# Antibody Fv designs against a pentapeptide repeat-containing protein from Hyphomicrobiales

Target sequence: MAPFFLGNTFLPAFREANLEGADFSHCNVKTSDFSRANLALATFFGSAIDAAVFDGADLTGTIFEGASAFGYVFGKGELPPR

Starting Fv, numbered sequentially along each chain: VH: QVQLQESGPGLVAPSQSLSITCTVSGFSLSSAYMNWVRQPPGKGLEWLGMIDPDGDTSYNSALKSRLSISKDNSKSQVFLKMNSLHTDDTARYYCARGHVDSKDYWGQGTTVTVSS VL: DIVLTQSPASLSASVGETVTITCRASGNIKKFVAWYQQKQGKSPQLLVYYASKLADGVPSRFSGSGSGTQYSLKINSLQPDDFGSYYCQHLGYLHTFGGGTKLEIK

All structures and outcomes here are computed predictions, with no affinity measurements behind them.

## Leucine in place of heavy Gly98

With leucine in place of Gly98 in CDR-H3, the design ranked worse than the start, which remained the parent. The glycine had no consistent target contact, and the variant could not be placed reliably. Glycine allows backbone shapes that leucine resists, so the loop may have been disturbed.

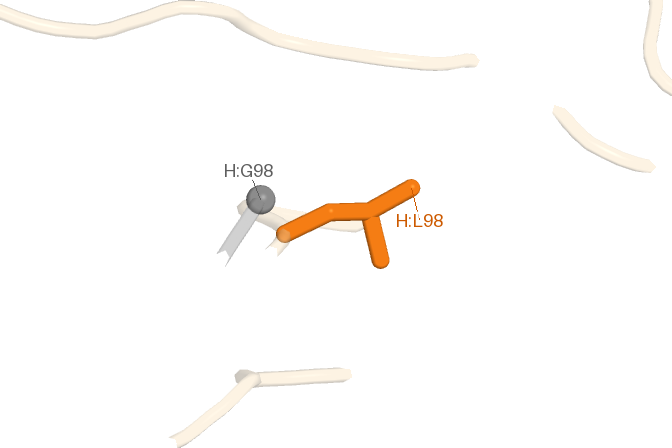
Leucine (orange, new) in place of heavy Gly98 (gray, old), overlaid on the parent's pose, with no target residue (otherwise blue) near enough to draw. Each close-up shows one of several predicted models, with close polar atoms joined by dashes; a bond that most other predictions lack is treated as absent in the text.

## Isoleucine in place of heavy Asp52, serine in place of heavy Asp54

Putting isoleucine in place of Asp52 and serine in place of Asp54 made the design rank far worse, and both were dropped. These CDR-H2 aspartates had formed salt bridges with target Lys30, and Asp54 had also hydrogen-bonded to target Asn28. The variant had no dependable pose. Removing the negative charge around that lysine probably mattered, though the two changes could not be separated.

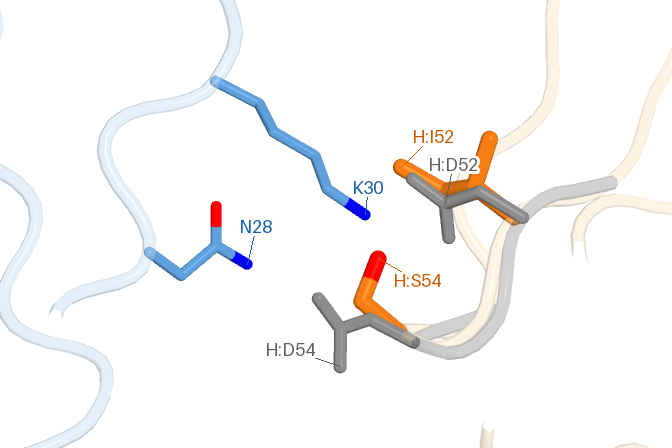
The changes at heavy 52 and 54, overlaid on the parent's pose near target Asn28 and Lys30.

## Methionine in place of heavy Asp101

Methionine in place of Asp101, in CDR-H3, also ranked far worse and was discarded. The aspartate had no persistent target contact, and the variant's placement was uncertain, so contacts offered no explanation.

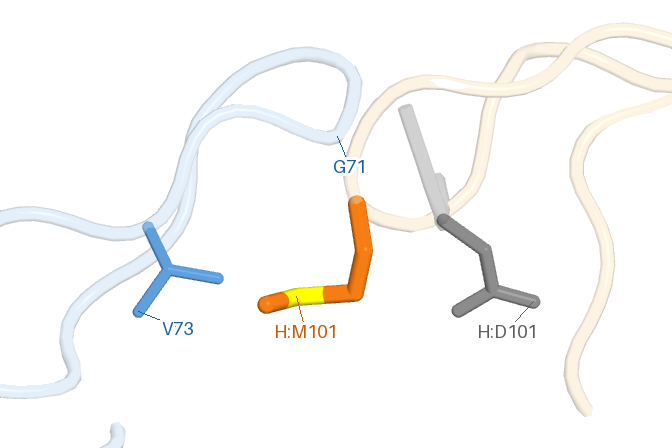
Methionine at heavy 101, overlaid on the parent's pose near target Gly71 and Val73.

## Asparagine in place of heavy Val100

The modelled interface improved with asparagine in place of Val100, and this design became the parent. Valine had rested against target Gly71. Asparagine hydrogen-bonded to the backbone of target Phe70 and lay against target Tyr72, while light Leu91 lost its packing on Phe70. A polar residue at this CDR-H3 position plausibly suited the accessible backbone of the target loop.

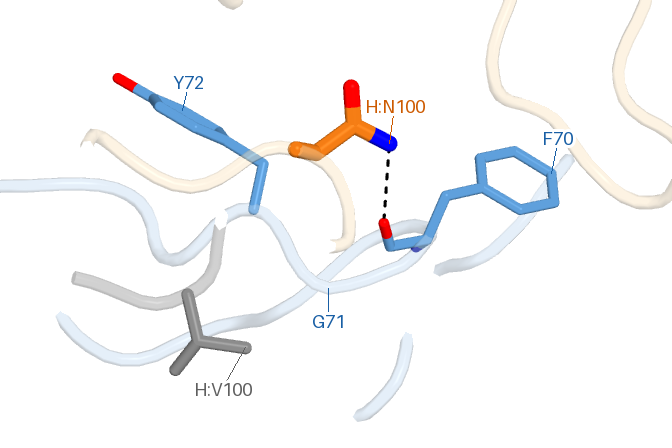
Asparagine at heavy 100 beside target Phe70, Gly71 and Tyr72, with the old binder overlaid on the new pose.

## Tyrosine in place of light Phe32

Tyrosine in place of Phe32, in CDR-L1, ranked far worse than the Asn100 parent and was not kept. Both rings packed against target Ala69 and Phe70, so the contacts did not account for the drop. The added hydroxyl may have been crowded or short of a hydrogen-bonding partner in this nonpolar patch.

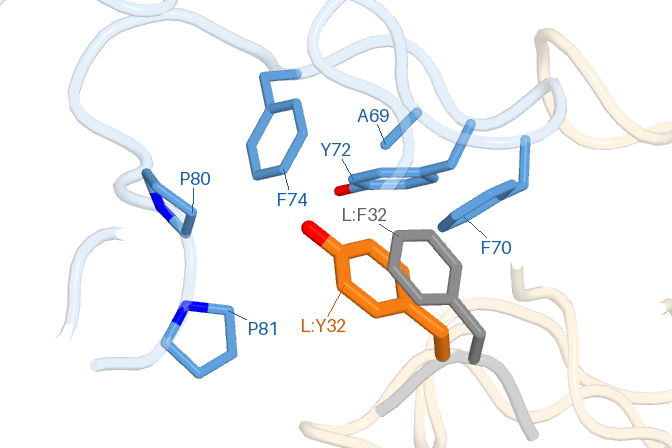
Tyrosine at light 32, with target Ala69, Phe70 and neighboring residues.

## Isoleucine in place of heavy Thr57

A design with isoleucine in place of Thr57 ranked better and became the parent, retaining Asn100. Neither residue held a lasting target contact. Any benefit was presumably indirect, perhaps through the shape of CDR-H2.

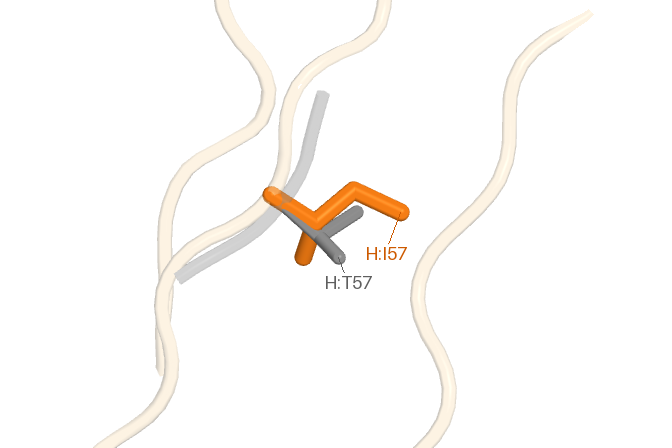
Isoleucine at heavy 57, with no target residue close enough to show.

## Threonine in place of heavy His99, tyrosine in place of light Phe32

The modelled interface deteriorated with threonine in place of heavy His99 and tyrosine in place of light Phe32, so the parent stood. In CDR-H3, threonine preserved histidine's packing and hydrogen bond with target Phe70 but lost target Gly71. Tyr32 kept target Ala69 and lost Phe70.

Heavy Asn100 gave up its hydrogen bond to the Phe70 backbone, and light Lys53 its polar links to target Tyr72 and Glu78. New contacts from heavy Tyr33 to target Asp50 and Phe70, and from heavy Asp52 to target Lys30, evidently did not compensate.

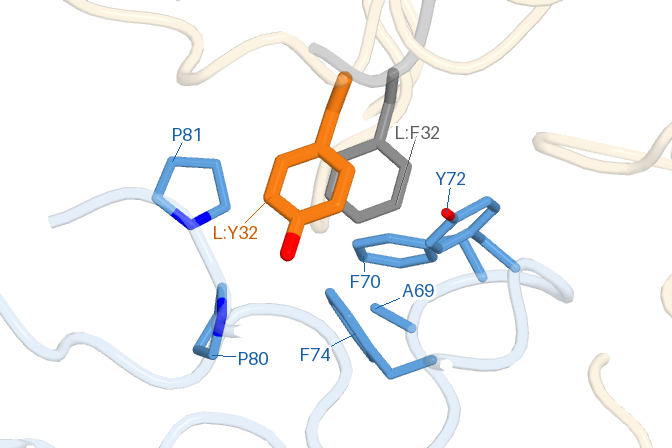
The tyrosine change at light 32 in this paired design, near target Ala69 and Phe70.

## Tyrosine in place of light Phe32, on the Ile57 parent

On its own, tyrosine in place of Phe32 ranked far worse than this parent too, and was rejected. The ring again met target Ala69 and Phe70, as phenylalanine had. The repeated result strengthened the inference that the hydroxyl itself was poorly tolerated.

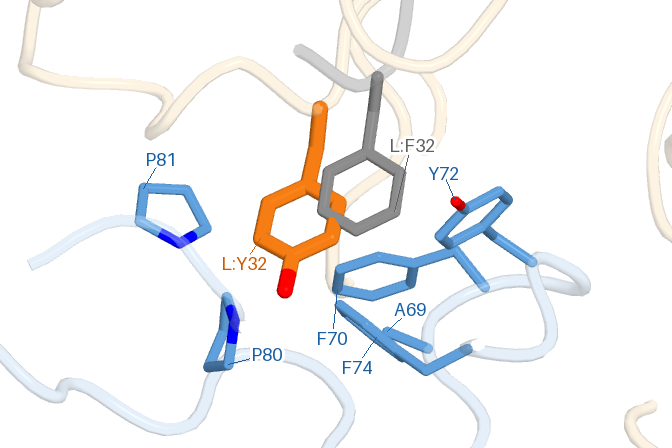
Tyrosine at light 32 among target Ala69, Phe70, Tyr72 and Phe74.

## Glutamine in place of light Lys31

Glutamine in place of Lys31, in CDR-L1, gave a design that ranked worse, so lysine stayed. Both residues leaned on target Pro81, but light Tyr50 lost its contact with target Phe74. Lysine's charge or long, flexible side chain may have suited this site better.

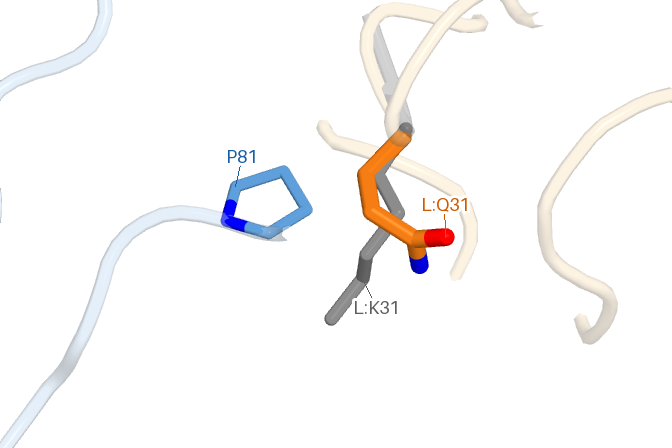
Glutamine at light 31 next to target Pro81.

## Leucine in place of heavy Gly98, isoleucine in place of light Leu91

Combining leucine in place of heavy Gly98 with isoleucine in place of light Leu91 improved the modelled interface, and both were carried forward. In CDR-L3, Leu91 had only grazed target Phe70, whereas isoleucine packed against it. Leu98, like the glycine, had no regular target contact.

Heavy Tyr33 gained a hydrogen bond to target Asp50 and packing on Phe70, and heavy Asp52 gained a salt bridge to target Lys30. Heavy His99 and Asn100 lost hydrogen bonds to the Phe70 backbone, and His99 its packing there. Isoleucine's branching may have fitted the ring better, but it was never tested alone. Leu98 alone had ranked worse on a different parent, so the credit belonged to the pair.

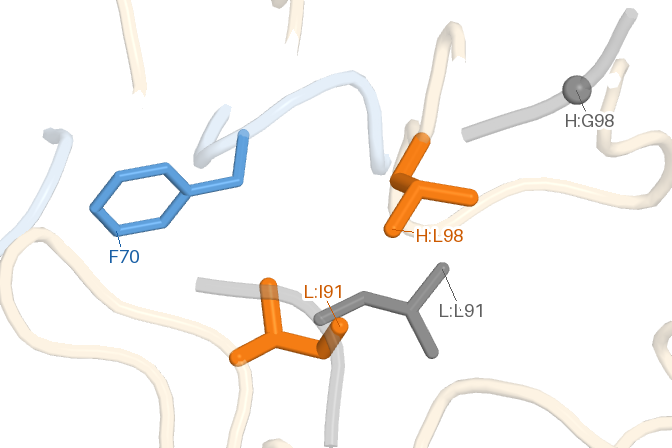
Isoleucine at light 91 and leucine at heavy 98, with target Phe70.

## Methionine in place of heavy Asp101, on the Leu98 and Ile91 parent

Here methionine in place of Asp101 ranked far worse and was again dropped. Aspartate had just brushed target Gly71, while methionine reached target Tyr72 and Val73. However, heavy Asp54 lost its hydrogen bond to target Asn28, heavy Asp56 its salt bridge to target Lys30, and heavy Asn100 its packing on target Phe70. Both methionine results were consistent with the aspartate supporting the shape of CDR-H3.

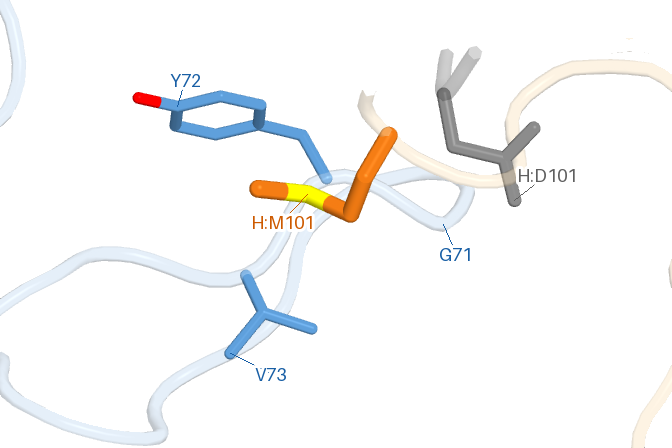
Methionine at heavy 101 beside target Gly71, Tyr72 and Val73.

## Glutamate in place of heavy His99, threonine in place of light Tyr50

With glutamate in place of heavy His99 and threonine in place of light Tyr50, the modelled interface deteriorated, and neither change was kept. Glutamate, like histidine, only skimmed target Phe70 and Gly71. In CDR-L2, Tyr50 had packed against target Tyr72, a contact the shorter threonine lacked.

Light Lys53 gained a hydrogen bond to Tyr72, but heavy Asn100 lost its backbone hydrogen bond to Tyr72 and its packing on Phe70. Heavy Asp54 also lost its bond to target Asn28. Reduced aromatic packing was a plausible cause, although the glutamate could have contributed.

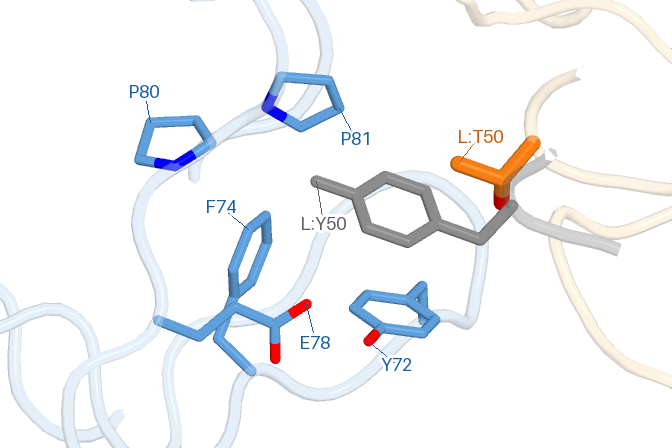
Threonine at light 50, with target Tyr72, Phe74 and nearby residues.

## Tryptophan in place of light Lys31

Tryptophan in place of Lys31 ranked worse, leaving the parent unchanged. It kept lysine's contact with target Pro81, and new packing appeared between light Phe32 and Pro81 and between heavy Tyr33 and target Asp50. These gains did not explain the decline. Both tryptophan and glutamine removed a positive charge, which may have mattered with target Asp55 in the vicinity.

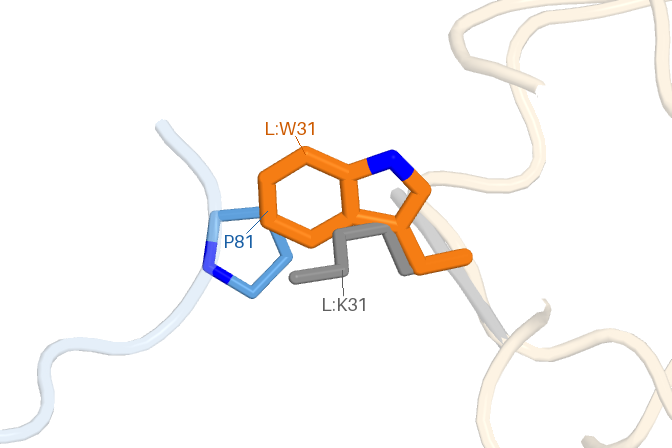
Tryptophan at light 31 next to target Pro81.

## Threonine in place of heavy Ser30

The design with threonine in place of Ser30, in CDR-H1, ranked about level with the parent and was not adopted. Neither residue consistently touched the target. Heavy Asp54 lost its hydrogen bond to target Asn28, suggesting that this bond alone was not decisive.

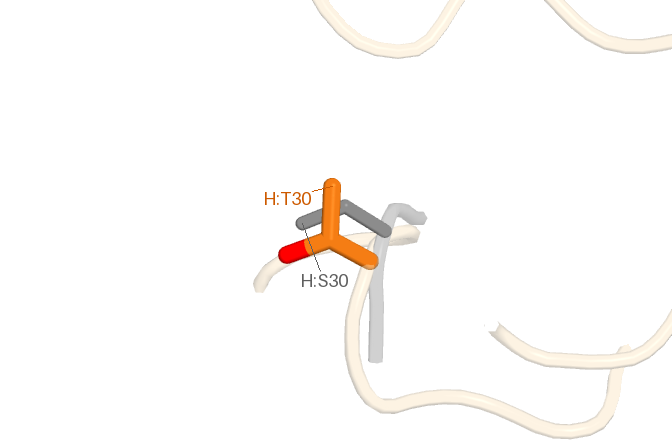
Threonine at heavy 30, with no target residue within drawing range.

## Asparagine in place of heavy Tyr33, methionine in place of light Tyr50

Asparagine in place of heavy Tyr33, together with methionine in place of light Tyr50, ranked far worse, and the parent was retained. In CDR-H1, Tyr33 had hydrogen-bonded to target Asp50 and packed against target Phe70, and asparagine did neither. Methionine preserved Tyr50's contact with target Tyr72 and added target Pro81.

Light Tyr93 also lost its hydrogen bond to target Lys30 and its packing on Asp50, and heavy Asp54 its bond to target Asn28. The contacts pointed toward the loss of Tyr33, but neither change was isolated.

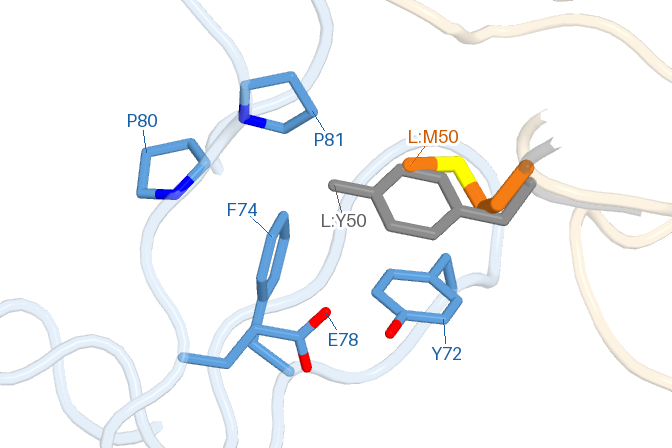
Methionine at light 50, with target Tyr72, Pro81 and surrounding residues.

## The best design and what the predictions favor

The best design carried heavy Ile57, Leu98 and Asn100 with light Ile91. It ranked far better than the start, and its interface was predicted with confidence.

Final sequence: VH: QVQLQESGPGLVAPSQSLSITCTVSGFSLSSAYMNWVRQPPGKGLEWLGMIDPDGDISYNSALKSRLSISKDNSKSQVFLKMNSLHTDDTARYYCARLHNDSKDYWGQGTTVTVSS VL: DIVLTQSPASLSASVGETVTITCRASGNIKKFVAWYQQKQGKSPQLLVYYASKLADGVPSRFSGSGSGTQYSLKINSLQPDDFGSYYCQHIGYLHTFGGGTKLEIK

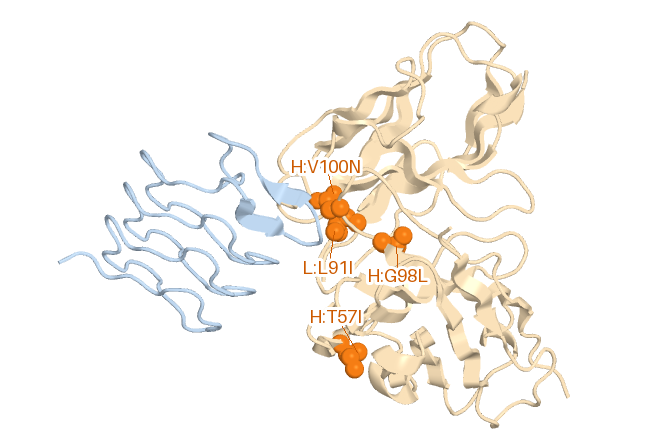
The final complex, with the target pale blue, the binder pale orange and the changed side chains as orange spheres.

The predictions favor nonpolar packing around target Phe70, supplied by light Phe32 and Ile91 and the rings of heavy Tyr33 and light Tyr93. Those tyrosines also hydrogen-bonded to target Asp50 and Lys30, respectively. Target Tyr72 was covered by light Tyr49, Tyr50 and Lys53. Between the two aromatic sites, asparagine was preferred to valine at heavy 100, where it packed against both residues and made backbone-to-backbone hydrogen bonds with them.

On the flanks, the models favor complementary charge: heavy Asp52, Asp54 and Asp56 around target Lys30, and light Lys30 opposite target Asp55. Lysine was also preferred at light 31, against target Pro81.

The predictions argue against tyrosine at light 32, methionine at heavy 101, and glutamine or tryptophan at light 31. With less certainty, because the changes came in pairs, they also discourage removing the CDR-H2 aspartates or the rings at heavy 33 and light 50.